Fitting a nanobody to the helices of a CopG family protein

An oily patch surrounded by charges poses a chemical problem: a binder has to cover the hydrocarbon while leaving the charged groups access to water or a partner. This site, on a ribbon-helix-helix protein of the CopG family from Campylobacterales, is such a place, with leucine, methionine and isoleucine lying among acidic and basic side chains.

Target sequence: MYDDNESDLHKISSNIHSLSKTLHEVKTLIKDKEEKLKVISKRDKKRRESLKIAQMKFVNVSTNIKAEEYTKLESRLKELKMSKSAYLKMLIESDLNIANKV

Starting nanobody: QVQLVESGGGLVQAGGSLRLSCAASGATSGIIVMTWFRQAPGKEREFVAAVYIVFGATTYLPSVKGRFTISRDNAKNTVYLQMSSLKPEDTAVYYCGGYAVRLGSPETLVYYWGQGTQVTVSS

In silico complex, binder last:
Amino acid sequence: MYDDNESDLHKISSNIHSLSKTLHEVKTLIKDKEEKLKVISKRDKKRRESLKIAQMKFVNVSTNIKAEEYTKLESRLKELKMSKSAYLKMLIESDLNIANKV
Amino acid sequence: QVQLVESGGGLVQAGGSLRLSCAASGATSGIIVMTWFRQAPGKEREFVAAVYIVFGATTYLPSVKGRFTISRDNAKNTVYLQMSSLKPEDTAVYYCGGYAVRLGSPETLVYYWGQGTQVTVSS
């Protein structure tokens, strides 16, 4: 009776430890699957955006540039008396047409 | 208005070097990109190199990359094409060109051409 109660407590403690380990492993697997789904979702979003762009009349394009490049850009915009948007559009158009000059 | 005048062409042996110059005059403050093109006898004019004024980015025809260098001297309003390791297939009339913004409203891109300079590479 006395030894049986002590033996039962050790079994319960061992089962709690085993369950805790299993829960940690399941939690890790869930986290890994969630991260994998984020990657898949990001790929799907990029593909849908490409299809939408093919159908759109106008699209927005953006990127980051270095702060020192931005300073040069601002000075150029003042010299040309152009907006940032108009200047960037002209650069893109000039580059897309440069190889077709004859 | 922008005027472009090329110089520095001539006859050179294969493996040799030449430096072409393109002097820009007139309303040069609107220039956004300067270019070199070339046209060999019986062929279409082809792009060779470009330099973008604000960021200094350069682009090259693949067959000349590593042999030709485009550069600009802002103080002189002059663009150069340094040509090295010249080959007979580089023989052509070389044209300077560029896009310029017409200042004011509306904003307009105009492309200007020079008259060309002959480069002949003998084998």
């Amino acid at each position: 009776m006395y030894d049986d109660n002590e033996s039962d407590l050790h079994k319960i403690s061992s089962n709690i430890h085993s369950l805790s380990k299993t829960l940690h492993e399941v939690k890790t697997l869930i986290k890994d699957k969630e991260e994998k789904l984020k990657v898949i979702s990001k790929r799907d979003k990029k593909r849908r955006e490409s299809l939408k762009i093919a159908q759109m009349k106008f699209v927005n394009v953006s990127t980051n540039i270095k702060a020192e490049e931005y300073t040069k850009l601002e000075s150029r915009l003042k010299e040309l008396k152009m907006s940032k948007s108009a200047y960037l559009k002209m650069l893109i158009e000039s580059d897309l047409n440069i190889a077709n000059k004859v | 208005q922008v005027q472009l005048v090329e110089s520095g062409g001539g006859l050179v042996q294969a493996g040799g070097s030449l430096r072409l110059s393109c002097a820009a005059s007139g309303a040069t403050s609107g220039i956004i990109v300067m270019t070199w093109f070339r046209q060999a006898p019986g062929k279409e004019r082809e792009f060779v190199a470009a330099v973008y004024i604000v960021f200094g980015a350069t682009t090259y025809l693949p067959s000349v990359k590593g042999r030709f260098t485009i550069s600009r001297d802002n103080a002189k309003n002059t663009v150069y094409l340094q040509m090295s390791s010249l080959k007979p297939e580089d023989t052509a009339v070389y044209y300077c060109g560029g896009y310029a913004v017409r200042l004011g409203s509306p904003e307009t891109l105009v492309y200007y051409w020079g008259q060309g300079t002959q480069v002949t590479v003998s084998s």

Every structure and every shift in binding described here is a computed prediction, unconfirmed by measurement. Numbering runs sequentially along each chain rather than following an antibody scheme. Substitutions are always in the nanobody, and each candidate is built on and compared with the incumbent, the best design so far.

We begin with L109G/Y111S in CDR3, where L109 rests against the target's M90 and S94, and Y111 against its K101. The pair is predicted to weaken binding. No reliable complex emerges, plausibly because both substitutions strip away contact surface.

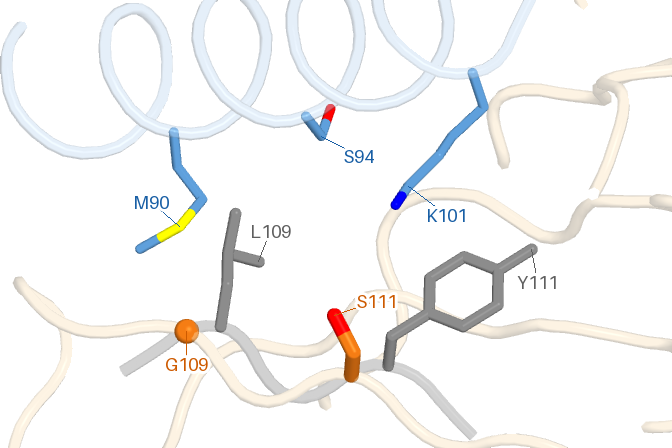
L109G/Y111S beside target M90, S94 and K101, with old side chains in gray, new ones in orange and target residues in blue. In every panel, a dashed line is a polar contact in that particular model; the text counts only contacts that most of the models share.

I32S/Y52F/Y99A/L109F spans all three binding loops. I32 touches target L91, Y52 meets L91 and hydrogen-bonds to D95, Y99 lies on S94, and L109 on M90 and S94. This candidate is a poorer predicted binder. Its placement is too uncertain to single out a cause, and the starting design stays.

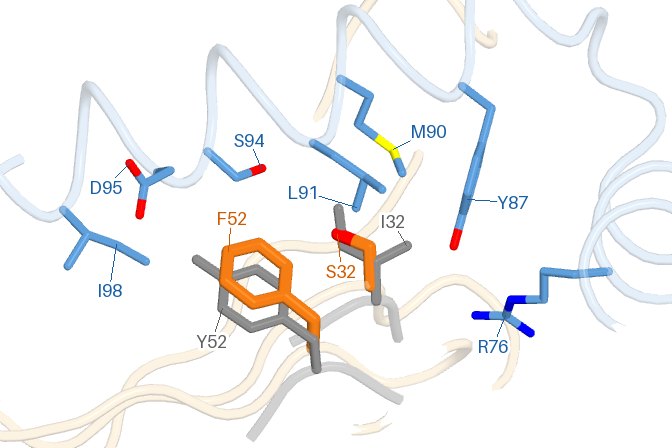
I32S and Y52F near target Y87, M90, L91, S94 and D95.

In I32L/L103R, the CDR1 isoleucine starts against target L91 and the CDR3 leucine against L80. The modelled interaction gets stronger, making this the incumbent. L32 reaches Y87 and M90 as well as L91, while R103 only grazes E79 and L80. Leucine branches farther from the backbone than isoleucine and may fit this hydrophobic patch better, though the arginine could also contribute.

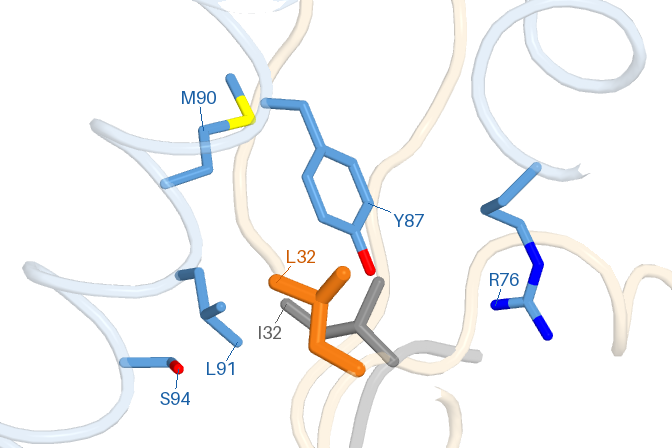
I32L with target Y87, M90 and L91.

V54L/Y111F alters a CDR2 valine that lies against target K72 and R76, and the tyrosine on K101. It is predicted to bind better and is carried forward. L54 contacts L73 and R76, neighboring F55 picks up K72, and F111 still meets K101. The longer leucine may help by reaching a hydrophobic partner between the basic residues.

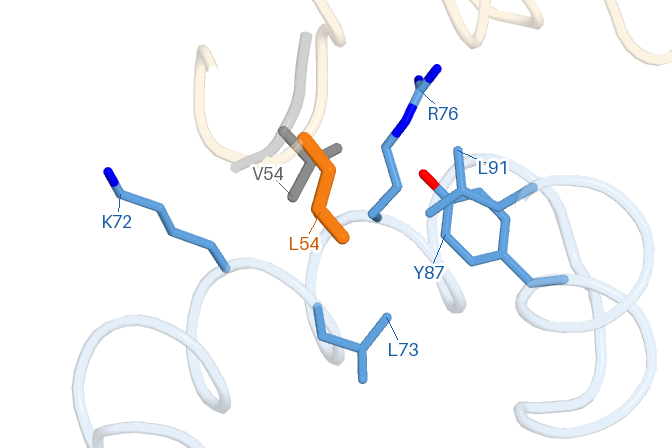
V54L among target K72, L73 and R76.

Y52L/E107I replaces the CDR2 tyrosine on target L91 and D95, and a CDR3 glutamate lying against M82 and M90. Predicted binding weakens, so the incumbent holds. L52 loses D95 and hardly reaches L91, I107 keeps only M90, and the nanobody's R103 comes close to the similarly charged K81. Lost coverage at either position could be responsible.

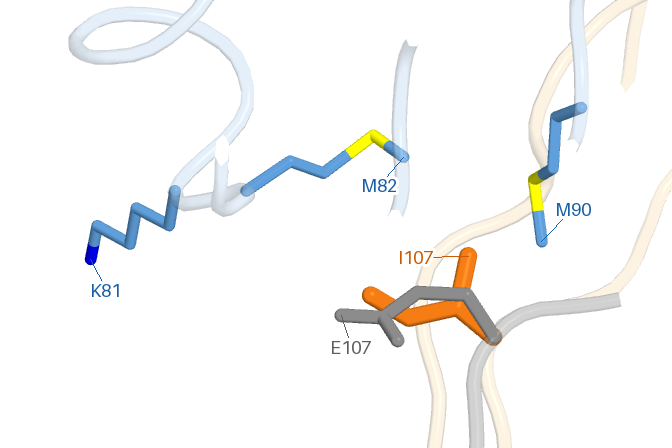
E107I beside target K81, M82 and M90.

T35S/E107W changes that same glutamate, along with a CDR1 threonine touching target I98. The result is a better predicted binder and the new incumbent. S35 retains I98, W107 lies on both methionines, and the nanobody's F47, L109 and F111 gain A99, M90 and I98 respectively. A broad ring probably suits methionine better than a charged group does, although the two substitutions are not separated.

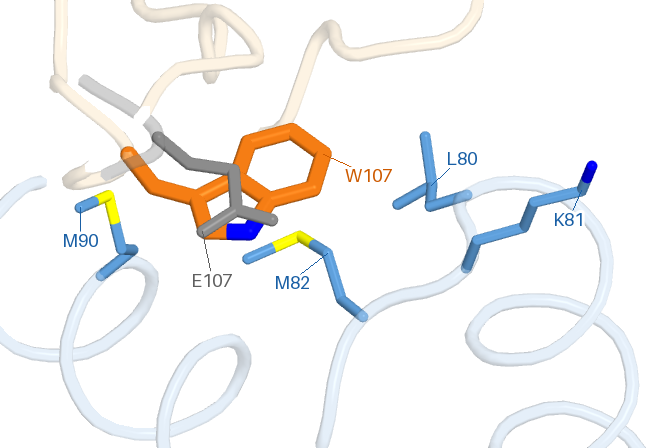
E107W beside target M82 and M90.

L32W/F111A acts on the leucine covering target Y87, M90 and L91, and the phenylalanine covering I98 and K101. The modelled interaction gets much weaker, and the pair is dropped. No dependable pose is found; tryptophan may crowd the first patch, and alanine may leave the second bare.

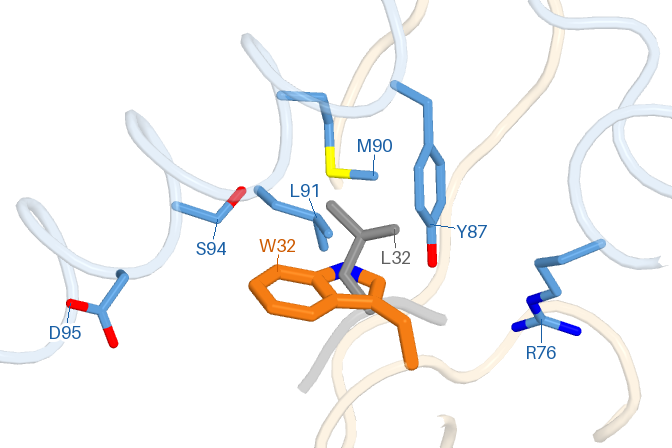
L32W near target Y87, M90 and L91.

In G30S/Y52F, the CDR1 glycine skims target R76 and L80, and the tyrosine hydrogen-bonds to D95. Predicted binding is essentially unchanged, as is the incumbent. S30 only brushes L80, while F52 lies against L91 and D95. The hydroxyl seems dispensable when the ring remains.

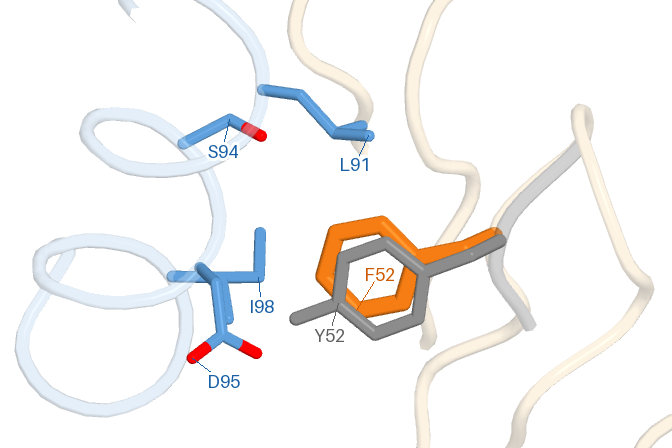
Y52F beside target L91 and D95.

G30S/S35A/Y52F/T58D repeats that pair and also changes S35, on target I98, and CDR2's T58, which has no lasting target contact. The combination is predicted to strengthen binding, and all four substitutions are kept. A35 stays on I98, nanobody V33 regains it, and D58 makes no steady contact. Since the pair alone was neutral, the gain presumably involves S35A or T58D. Alanine is a sensible neighbor for isoleucine, but the contacts do not settle the matter.

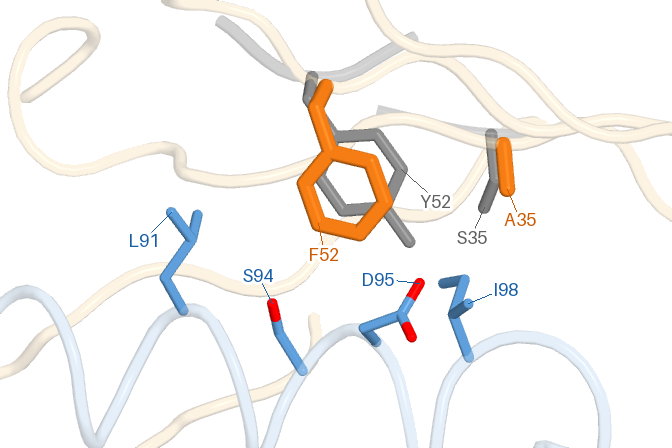
Y52F and S35A with target L91, D95 and I98.

Next comes S29A/Y99M. In CDR1, S29 has a backbone hydrogen bond to target R76 and touches E79; in CDR3, Y99 spans S94, N97 and I98. This candidate is predicted to bind worse and is set aside. Both new residues keep the same partners, so the contacts offer no clear explanation.

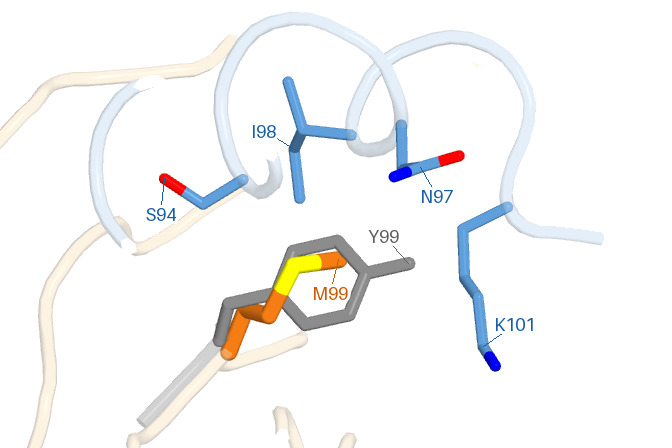
Y99M beside target S94, N97 and I98.

S29R/I31L/L32E/F111I changes S29 at target R76 and E79, I31 at the edge of R76, L32 on the patch around M90, and F111 on I98 and K101. It is a far poorer predicted binder, with no trustworthy pose, and is discarded. Putting a glutamate's charge against hydrophobic residues is one likely cost.

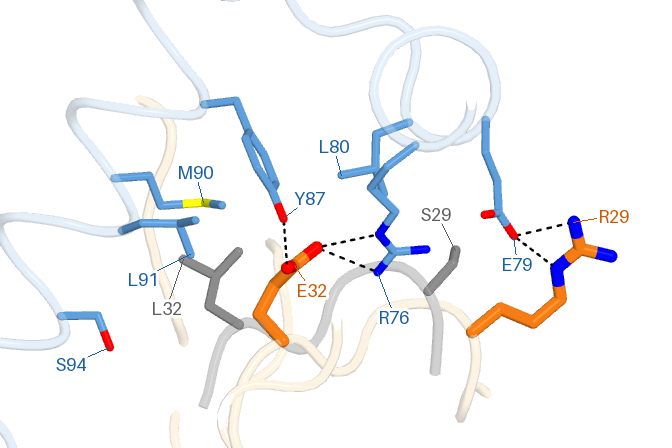
L32E and S29R near target R76, E79, Y87, M90 and L91.

L32I/A35T/W107G/F111Y replaces residues covering the target's M90 patch, I98, M82, and I98 with K101, in that order. The modelled interaction gets far weaker, leaving the incumbent in place. The pose shifts: I32 keeps only M90, T35 holds I98, G107 scarcely meets M82, and Y111 keeps only K101. Nanobody R103 also loses hydrogen bonds it had formed to the L80 and K81 backbone. The loss of hydrophobic cover probably adds up.

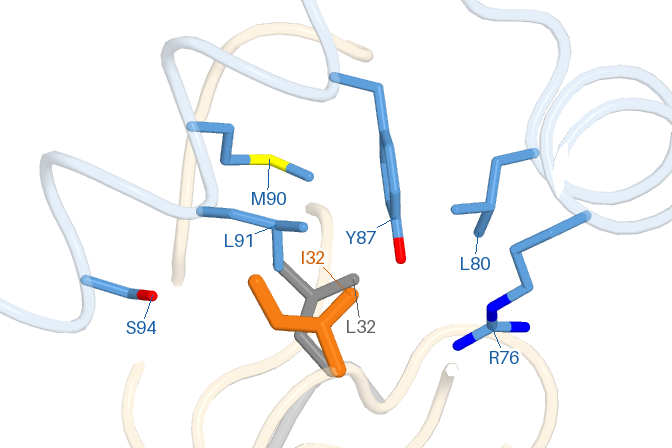
L32I near target Y87, M90 and L91, with the old binder laid onto the new pose.

S30Y/L54R changes the serine skimming target L80 and the leucine nestled among K72, L73, R76 and Y87. It is predicted to weaken binding sharply and is not kept. Y30 settles on L80, but of those four partners R54 retains only R76, bringing two positive charges together. Repulsion and lost packing are the likely causes.

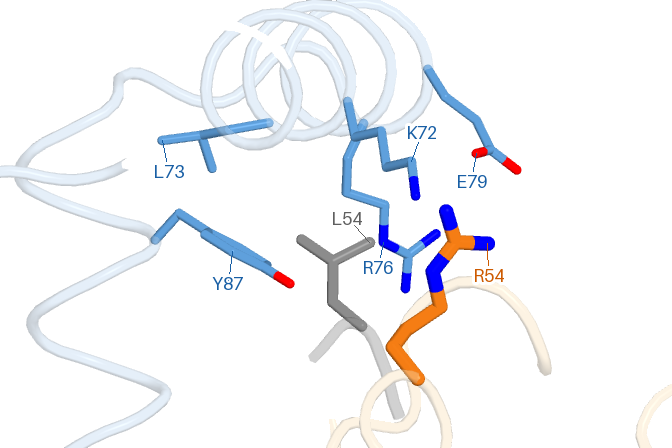
L54R among target K72, L73, R76 and Y87.

L32I/F111Y restores two starting residues, replacing the leucine on target Y87, M90 and L91 and the phenylalanine on I98 and K101. This is predicted to bind much worse, so the incumbent stands. I32 misses Y87, and Y111 has no stable contact. Even changes as small as a moved methyl and an added hydroxyl appear to matter, though their shares are unknown.

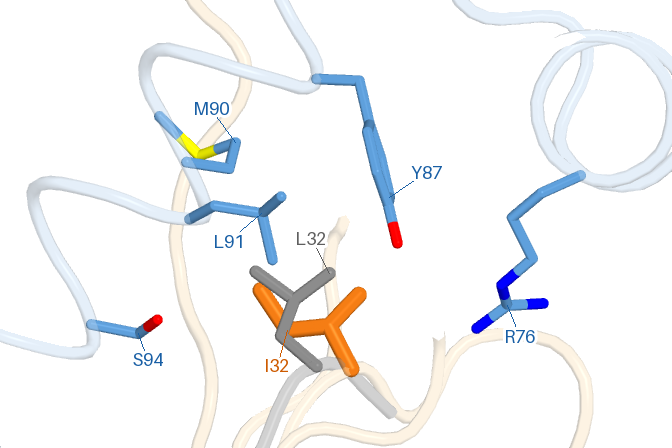
L32I with target Y87, M90 and L91.

In S29M/L109Y, the serine sits at target R76 and E79, and the leucine lies along M90, E93 and S94. The modelled interaction gets weaker, and the candidate is passed over. M29 touches E79 but lacks the backbone bond to R76, while Y109 gives up S94 and hydrogen-bonds to N97. The new bond apparently does not repay the losses.

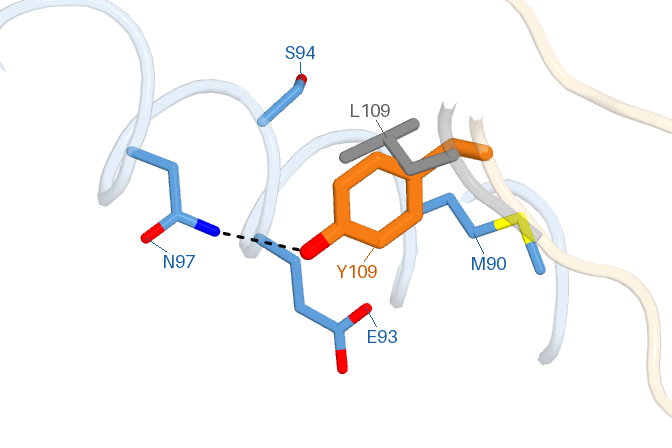
L109Y beside target M90, E93, S94 and N97.

S30Q/L32G alters the serine near target L80 and the leucine on Y87, M90 and L91. Predicted binding is far weaker. Q30 gains a hold on L80, but G32 merely skims R76, and R103 loses its bonds to the target backbone. Uncovering the hydrophobic patch is the most natural explanation.

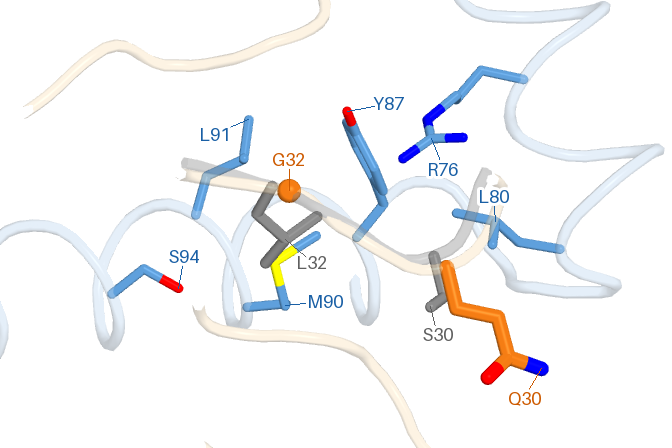
L32G and S30Q near target R76, L80, Y87, M90 and L91.

The best design overall is therefore the incumbent carrying G30S/I32L/T35A/Y52F/V54L/T58D/L103R/E107W/Y111F. It has a confidently modelled interface and is predicted to bind far better than the starting nanobody.

Final sequence: QVQLVESGGGLVQAGGSLRLSCAASGATSSILVMAWFRQAPGKEREFVAAVFILFGADTYLPSVKGRFTISRDNAKNTVYLQMSSLKPEDTAVYYCGGYAVRRGSPWTLVFYWGQGTQVTVSS

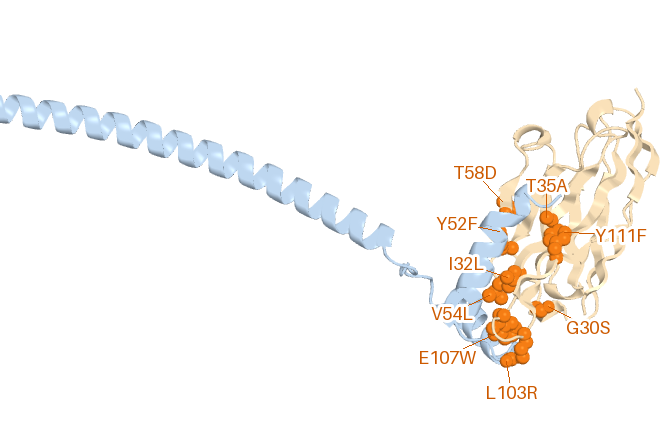
The whole final complex, with the target in pale blue, the binder in pale orange and side chains that differ from the start as orange spheres.

For this target, the predictions favor well-fitted hydrophobic side chains: leucine at nanobody position 32 on target Y87, M90 and L91, leucine at 54 reaching L73, tryptophan at 107 on M82, and phenylalanine at 111 across I98 and K101. They also favor an aromatic ring at 52, with or without a hydroxyl, a small residue at 35 beside I98, and keeping Y99 and L109 along the helix around S94. At the rim, the preferred design has backbone hydrogen bonds between nanobody S29 and target R76, and between nanobody R103 and the target's L80 and K81.

The predictions argue against shrinking, enlarging or charging position 32, putting a positive charge at 54 beside R76, and trimming the large CDR3 side chains. Because the substitutions all came in groups, these are patterns across candidates rather than isolated effects of single residues.